Side-chain changes in an antibody Fv against a MarR-type protein

The target is a bacterial protein containing a MarR-type helix-turn-helix domain. The site faced by the antibody Fv is made of helical segments, neighbouring loops and a little of a strand.

Target sequence: MKSSSNSNISSLESHLGFWLRFVSNHVSTQFSIQIEKEGVSISEWVALRHLFQSTESSTAELISALGMTKGAASKVVSRLEEKLYVKRVSNQVDKREQLLTLTSAGKAIVPRLATLADQNDAAFFECLSQSKRDALMGLLKEIATVHQLKKLPVD

Starting Fv: VH: EVQLVQSGAEVKKPGESLKISCKGSGYTAADLNPGWVRQMPGKGLEWMGIIIVEDSVTRYSPSFQGQVTISADKSITTAYLQWSSLKASDTAMYYCARVNVLRKWAQDHWGQGTLVTVSS VL: DIVMTQTPLSSPVTLGQPASISCRSSQSLKFGNSNNIFYWLQQRPGQPPRLLIYETSKRYSGVPDRFSGSGAGTDFTLKISRVEAEDVGVYYCMQTLASPYTFGGGTKVEIK

This is the structural model for those sequences.
Amino acid sequence: MKSSSNSNISSLESHLGFWLRFVSNHVSTQFSIQIEKEGVSISEWVALRHLFQSTESSTAELISALGMTKGAASKVVSRLEEKLYVKRVSNQVDKREQLLTLTSAGKAIVPRLATLADQNDAAFFECLSQSKRDALMGLLKEIATVHQLKKLPVD
Amino acid sequence: EVQLVQSGAEVKKPGESLKISCKGSGYTAADLNPGWVRQMPGKGLEWMGIIIVEDSVTRYSPSFQGQVTISADKSITTAYLQWSSLKASDTAMYYCARVNVLRKWAQDHWGQGTLVTVSS
Amino acid sequence: DIVMTQTPLSSPVTLGQPASISCRSSQSLKFGNSNNIFYWLQQRPGQPPRLLIYETSKRYSGVPDRFSGSGAGTDFTLKISRVEAEDVGVYYCMQTLASPYTFGGGTKVEIK
């Protein structure tokens, strides 16, 4: 590892944050390549996965769960509606409110995308033993808990 | 084994209503996503719209929005194309085609077509 | 709307000779690194259309290997290596990247 070797600052590569971002960016980039072969972006996949798990969601719930801006979430929803993966239904309790849910097409595509996600994760981390993967997972979750991190990665 | 069977040819006068059908067999309602395609005499293909039968979710081409109604009855795996008031310019062959979500919405099975003739 | 422009409009071909059909889209049909949201259809005289090629280059079940598709982005080609009498008809390109789905204007292949 080469330092900038200026006595006034630490090298970028001496920080754990650099290495976490470096690996994460490459994991995400490779996943984007695979999932885009199915006609779906990463942000769309995150929304589809949420709706698959939650069955129904308001736009506000989606924004909160995914940590997106309102504008970004609106664009993602519009693209998914255009692709016929997402539909709006009336809220049975408050009929003025529209909820988001998957169409049968959306429900059909999510398992295929989930398999690609699993394969991508395996491709990056199966070079580590199971005990090392478990330790890494534990350390990352510990840090997330201490800092009360809530925002899900969407990029 | 997957088949789309369309209703028979129609001869109509301007102003009459019409509903033509596309019945799927070898499908479940969850897999039936017919698109409707118009072919005017001697012309090319025009996409009219699609329905996801299970959800009754429709999408129309802007050229056909408000001109036709696409609907379905999932209990009999049947989609419909309907006019409230036919025009002579509606004379055409109308195809339904199954749109395959897992092949990026490719139209992989086609009905035999329904000829609609509208003349005064 | 994505406009699909086919050339030529008519392709008279001697039996056993190759034919080549081009389709150009008004915007890229790639999604990410994929050029997969593009299709070729064949319509024989008096018959409904049928799918020939999906995802730019994949032959649909039952399509002879004399048909091949290629291209990326905005430019796509269908080739018939040896035209046979049963290949007479009109060929359409199509995209489903964005609604409304759109077809090219068609290319008539005929025996001269």
């Amino acid at each position: 590892m080469k330092s900038s070797s200026n006595s006034n600052i630490s090298s970028l590569e001496s920080h754990l944050g650099f290495w976490l971002r470096f690996v994460s960016n490459h994991v995400s980039t490779q996943f984007s390549i695979q999932i885009e072969k199915e006609g779906v972006s990463i942000s769309e996949w995150v929304a589809l996965r949420h709706l698959f798990q939650s069955t129904e969601s308001s736009t506000a719930e989606l924004i909160s769960a995914l940590g997106m801006t309102k504008g970004a979430a609106s664009k993602v929803v519009s693209r998914l509606e255009e692709k016929l993966y997402v539909k709006r239904v009336s809220n049975q309790v408050d009929k003025r409110e529209q909820l988001l849910t998957l169409t049968s097409a959306g429900k059909a595509i999510v398992p295929r995308l989930a398999t690609l996600a699993d394969q991508n994760d395996a491709a990056f981390f199966e070079c580590l033993s199971q005990s090392k993967r478990d330790a890494l997972m534990g350390l990352l979750k510990e840090i997330a808990t201490v800092h009360q991190l809530k925002k899900l990665p969407v990029d | 084994e997957v088949q789309l069977v369309q209703s028979g040819a129609e001869v109509k006068k301007p102003g009459e209503s019409l509903k033509i059908s596309c019945k799927g067999s070898g499908y479940t309602a969850a897999d039936l996503n017919p698109g409707w395609v118009r072919q005017m005499p001697g012309k090319g293909l025009e996409w009219m719209g699609i329905i996801i039968v299970e959800d009754s979710v429709t999408r129309y081409s802007p050229s056909f929005q408000g001109q036709v109604t696409i609907s379905a009855d999932k209990s009999i795996t049947t989609a419909y194309l309907q006019w409230s008031s036919l025009k002579a310019s509606d004379t055409a062959m109308y195809y339904c085609a199954r749109v395959n979500v897992l092949r990026k919405w490719a139209q992989d099975h086609w009905g035999q077509g329904t000829l609609v003739t509208v003349s005064s | 709307d994505i406009v699909m422009t086919q050339t030529p409009l008519s392709s008279p071909v001697t039996l056993g000779q190759p034919a080549s059909i081009s389709c150009r889209s008004s915007q890229s049909l790639k999604f990410g690194n994929s050029n997969n949201i593009f299709y070729w259809l064949q319509q024989r005289p008096g018959q409904p259309p049928r799918l020939l090629i999906y995802e730019t280059s994949k032959r649909y079940s039952g399509v002879p290997d004399r048909f091949s598709g290629s291209g990326a982005g905005t430019d796509f080609t269908l080739k018939i290596s040896r035209v046979e009498a049963e290949d007479v008809g009109v060929y359409y390109c199509m995209q489903t990247l964005a609604s409304p789905y759109t077809f090219g204007g068609g290319t008539k292949v005929e025996i001269k």

All structures and outcomes here are computed predictions, and none has been measured. Antibody residues are marked heavy or light and numbered sequentially along each chain. Each mutant is made from, and compared with, the best design so far, called the parent sequence.

1. Heavy P34 has no lasting contact with the target, while the backbone of light S99 hydrogen-bonds to target E82. What follows from P to V at heavy position 34 with S to N at light position 99? Result: The mutant comes out far ahead in the prediction and becomes the parent sequence. Heavy V34 also stays off the target, and light N99 only grazes target E82, so contacts do not explain the gain. Replacing proline may let the first heavy loop settle better, but neither change is tested alone.

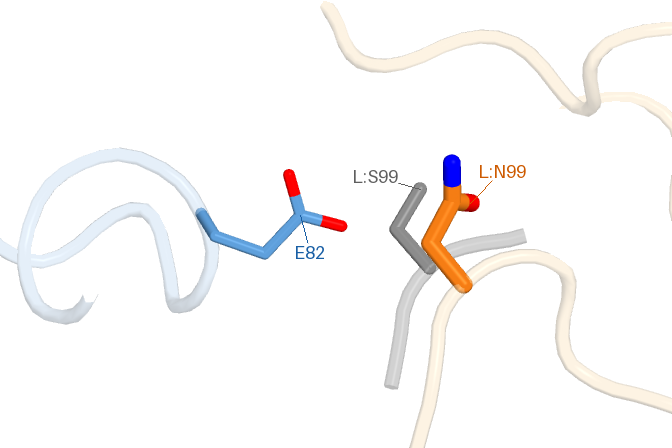
S to N at light position 99 beside target E82, with the old side chain gray, the new one orange and the target blue. These views use one predicted model apiece and draw its polar contacts as dashes; the text goes by what most predictions agree on, which may be fewer bonds.

2. Heavy A30 brushes target S104. Heavy W105 lies against target K83, L84, Y85 and A105 and hydrogen-bonds to that tyrosine. How do A to Q at heavy position 30 and W to L at heavy position 105 fare? Result: The pair is predicted to be severely damaging and is dropped. The Fv can no longer be placed reliably on the target. Leucine lacks tryptophan's broad ring and hydrogen-bond donor, a likely cause, although the glutamine may contribute.

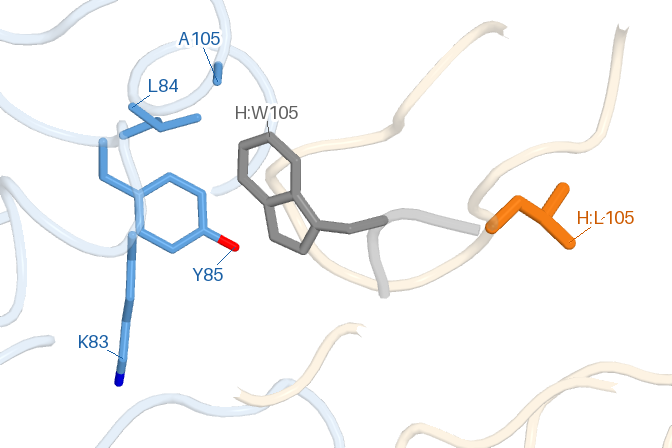
W to L at heavy position 105, overlaid on the parent's pose, with target K83, L84, Y85 and A105.

3. Heavy K104 forms a salt bridge with target E38, hydrogen-bonds to the backbone of target K37 and sits near the like-charged target R112. What if K to G at heavy position 104 accompanies W to F at heavy position 105, over the patch around target Y85? Result: This is predicted to impair binding greatly, and the parent sequence stays. The glycine makes no regular contact, and heavy L102 leaves target R112. Phenylalanine still meets target L84 and Y85, but loses K83, A105 and the hydrogen bond. Either change could be responsible.

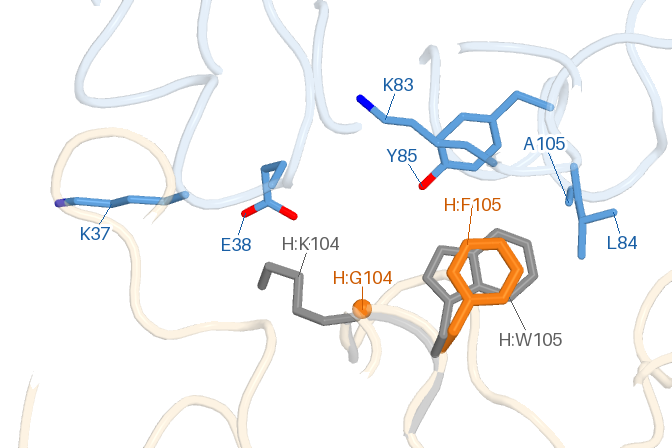
K to G at heavy position 104 and W to F at heavy position 105, with target K37, E38, K83, L84, Y85 and A105.

4. Heavy V57 rests against target K87, and light S34 skims target E36 and K37. What is the effect of V to T at heavy position 57 with S to G at light position 34? Result: The mutant falls far behind in the prediction and is set aside. No dependable bound arrangement emerges to explain why. Threonine may put a hydroxyl where the lysine's hydrocarbon stem prefers a methyl, or glycine may loosen the first light loop.

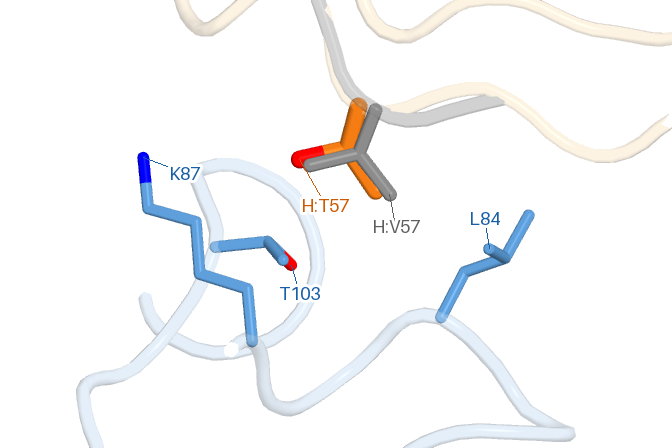
V to T at heavy position 57, with target L84, K87 and T103.

5. What does K to G at heavy position 104 do alone, given the lysine's bonds to target K37 and E38? Result: The change is predicted to be neutral and is not kept. Glycine gives up both bonds, whose value may have been offset by repulsion from target R112. This points to the tryptophan replacement as the main fault in mutant 3.

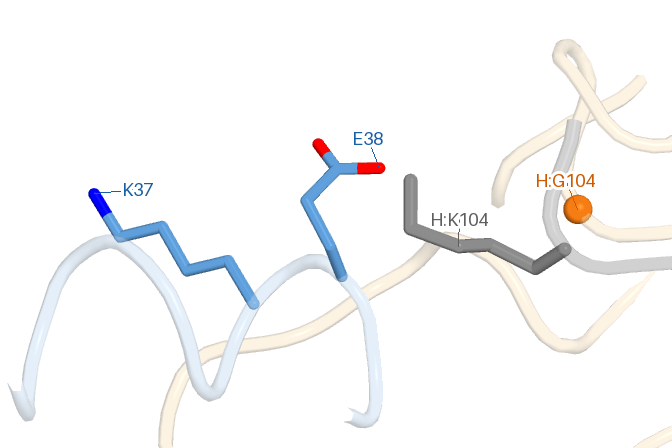
K to G at heavy position 104, with target K37 and E38.

6. Light F31 covers target E36, G39, V40 and S41, while light N99 just reaches target E82. What comes of F to N at light position 31 and N to D at light position 99? Result: Together they are predicted to diminish binding, so neither is retained. Light N31 only brushes target E36 and G39, and light D99 has no lasting contact. Reduced coverage of the target loop could matter, as could repulsion between the aspartate and target E82.

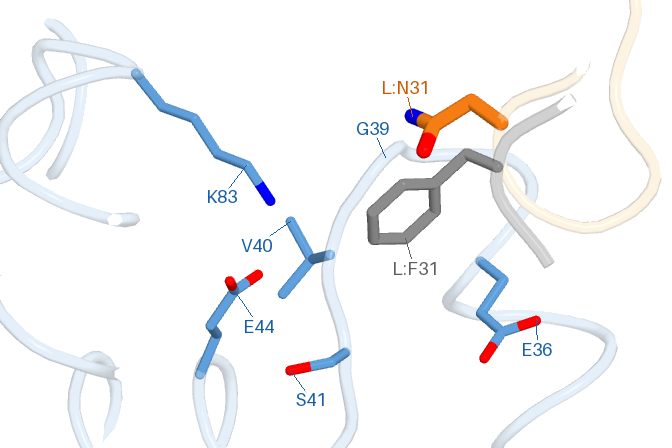
F to N at light position 31, with target E36, G39, V40 and S41.

7. Heavy A30 has marginal contact with target S104, as does light S34 with target E36 and K37. How do A to L at heavy position 30 and S to W at light position 34 compare? Result: They are predicted to be tolerated, without gain, and the parent sequence stands. The leucine remains marginal, while the tryptophan lies along target I33, E36 and K37 and hydrogen-bonds to the I33 backbone. Both positions seem to have room for bulk without rewarding it.

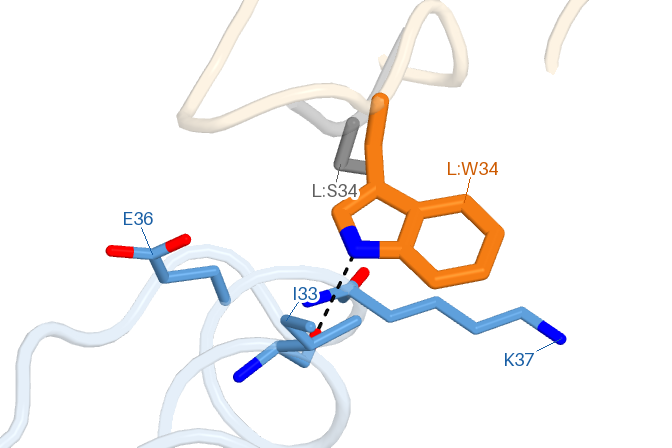
S to W at light position 34, with target I33, E36 and K37.

8. Heavy V101 nestles among target Y85, A105 and I109, and light N36 hydrogen-bonds to the backbone of target K37. What happens with V to I at heavy position 101 and N to V at light position 36? Result: The combination is predicted to be strongly deleterious and is discarded. Light V36 touches target K37 without the hydrogen bond, and heavy I101 keeps target Y85 and A105 but not I109. Heavy W105 and D55 lose their packing against target A105 and K87, respectively. Crowding by the extra carbon, the missing bond, or both may be to blame.

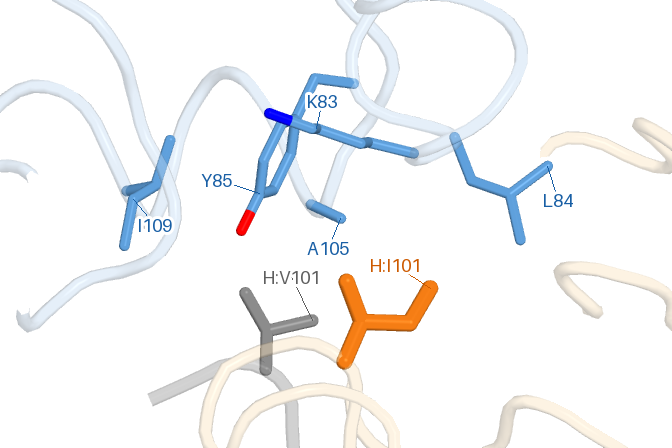
V to I at heavy position 101, with target Y85, A105 and I109.

9. Light F31 sits over target E36 and the G39 to S41 loop, and light N33 grazes target E36. What about F to Y at light position 31 with N to Y at light position 33? Result: The mutant comes out behind in the prediction and is not carried forward. Light Y31 hydrogen-bonds to target K83 and the G39 backbone but leaves E36 and S41, while light Y33 meets target I33 and E36. The new bonds may not repay the cost of taking polar groups out of water.

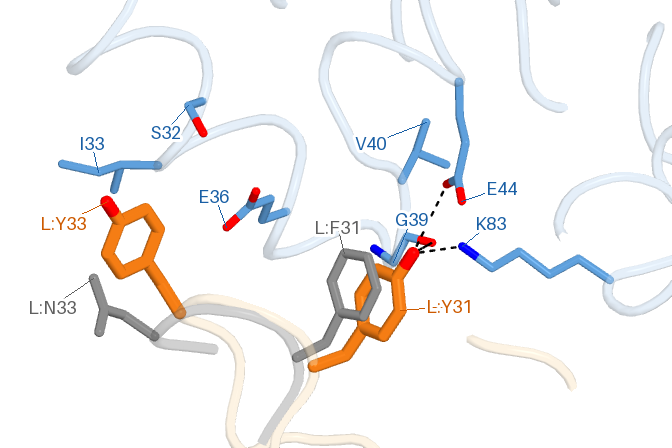
F to Y at light position 31 and N to Y at light position 33, with target I33, E36, G39, V40 and K83.

10. Heavy N33 makes glancing contact with target S104. How does N to L at heavy position 33 fare? Result: This single change is predicted to improve binding and enters the parent sequence. Leucine only skims target S104 and A105, but the backbone of heavy A30 gains a hydrogen bond to target S104, and heavy I52 shifts from target L84 to T103. The benefit may be indirect, with a nonpolar side chain seating the neighbouring loops better.

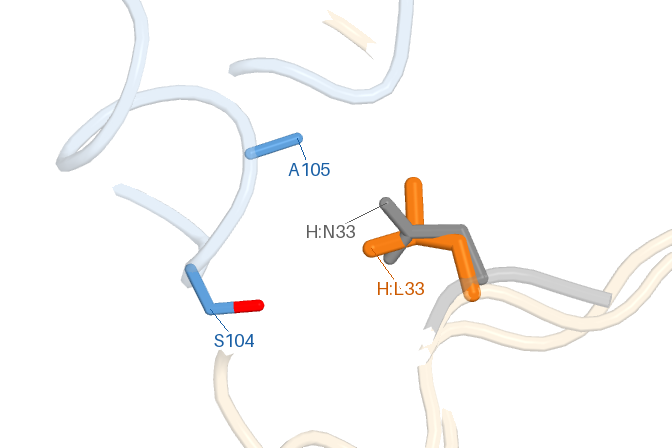
N to L at heavy position 33, with target S104 and A105.

11. Neither light I37 nor light A98 regularly touches the target. What follows from I to F at light position 37 and A to K at light position 98? Result: The pair is predicted to be advantageous, and both join the parent sequence. Light F37 reaches target E38 and G39, whereas light K98 stays out of contact. A flat ring suits the exposed backbone at a glycine, though its contribution cannot be separated from the lysine's.

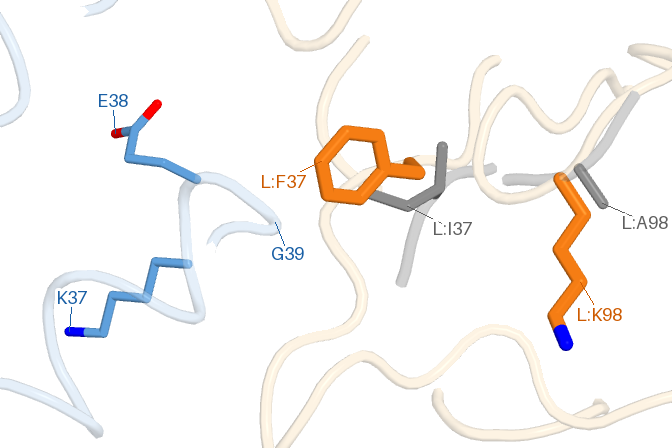
I to F at light position 37 and A to K at light position 98, with target K37, E38 and G39.

12. Heavy L102 leans on target I109 and R112, and light F37 on target E38 and G39. What do L to D at heavy position 102 and F to S at light position 37 bring? Result: They are predicted to impair binding and are dropped. The aspartate forms a salt bridge with target R112 but leaves I109, and the serine loses contact. Heavy V101 also parts from target A105 and I109. The new charge pair, and some added light-chain contact elsewhere, apparently cannot replace the lost nonpolar packing.

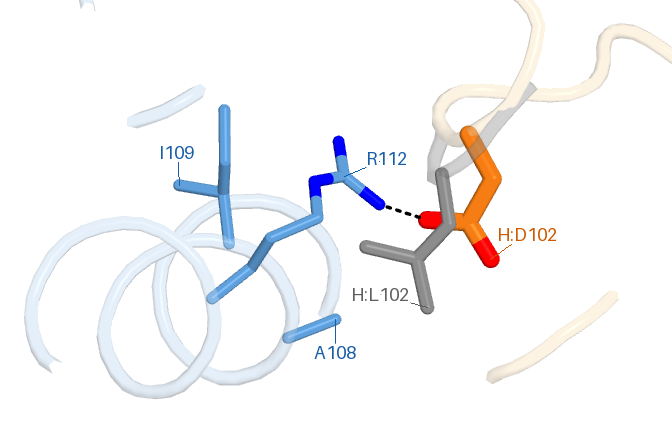
L to D at heavy position 102, with target A108, I109 and R112.

13. Heavy I52 contacts target T103, and light F31 covers target E36, G39 and V40. What is the effect of I to L at heavy position 52 with F to S at light position 31? Result: The mutant comes out level in the prediction, leaving the parent sequence unchanged. Leucine reaches both target L84 and T103, and serine hydrogen-bonds to the backbone of target E36. Heavy L102 gains a hydrogen bond, while heavy A30 and light N36 lose theirs. The ring seems dispensable here, perhaps because the new contacts compensate.

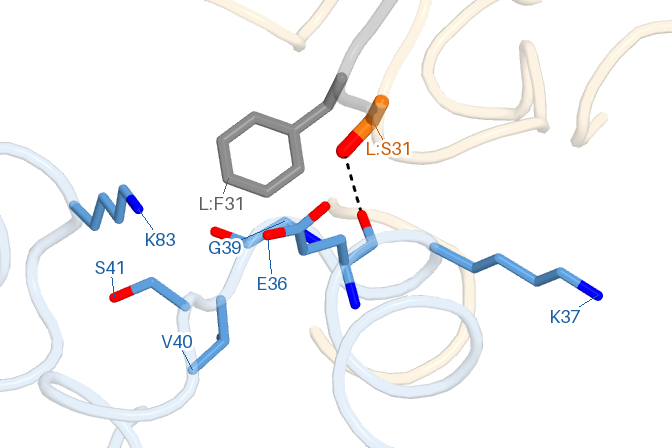
F to S at light position 31, with target E36, G39 and V40.

14. Heavy V101 fits against target A105 and I109. What does V to G at heavy position 101 do? Result: The change is predicted to be deleterious and is not adopted. Glycine merely brushes target Y85. Heavy W105 loses target A105 and its hydrogen bond to Y85, and heavy L102 slides from target R112 to A108. Valine probably both fills space and positions its neighbours in the loop.

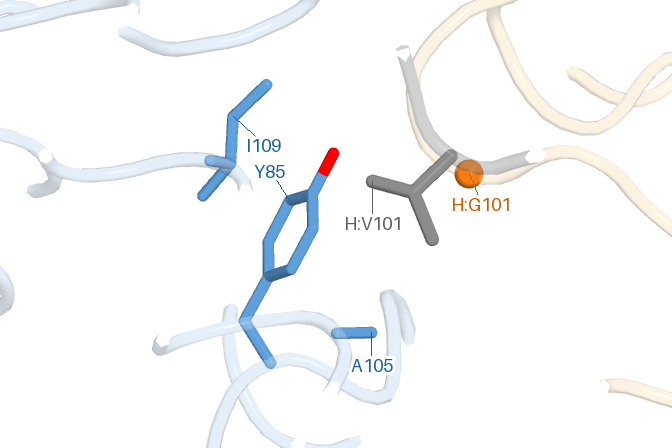
V to G at heavy position 101, with target Y85, A105 and I109.

The best design is mutant 11, far ahead of the start in the prediction. It carries heavy L33 and V34 and light F37, K98 and N99.

Final Fv: VH: EVQLVQSGAEVKKPGESLKISCKGSGYTAADLLVGWVRQMPGKGLEWMGIIIVEDSVTRYSPSFQGQVTISADKSITTAYLQWSSLKASDTAMYYCARVNVLRKWAQDHWGQGTLVTVSS VL: DIVMTQTPLSSPVTLGQPASISCRSSQSLKFGNSNNFFYWLQQRPGQPPRLLIYETSKRYSGVPDRFSGSGAGTDFTLKISRVEAEDVGVYYCMQTLKNPYTFGGGTKVEIK

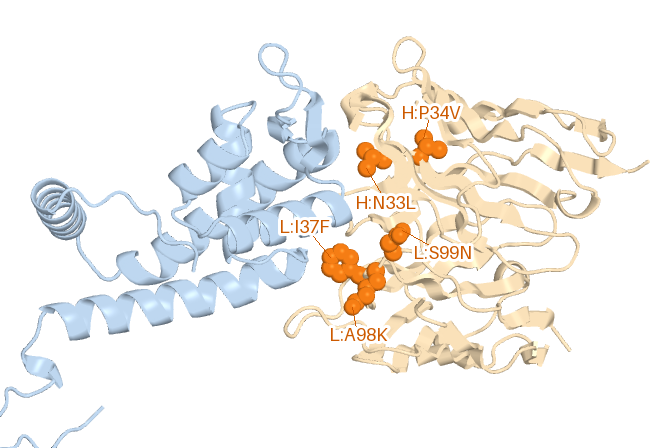
The final complex, with the target pale blue, the Fv pale orange and side chains that differ from the start as orange spheres.

The predictions favor nonpolar coverage of target L84, Y85, A105 and I109, supplied by tryptophan at heavy 105, compact valine at heavy 101 and leucine at heavy 102. Alongside, heavy D55 and R59 form modelled salt bridges with target K87 and E82, though neither is varied. Leucine is favored at heavy 33. On the evidence of paired changes only, so are valine at heavy 34 and 57, asparagine at light 36 and 99, and phenylalanine at light 37 with lysine at light 98. Heavy 104 can do without its charge, and light 34 accepts bulk. The predictions argue against shrinking heavy W105, resizing heavy V101, or trading the central nonpolar contacts for a salt bridge.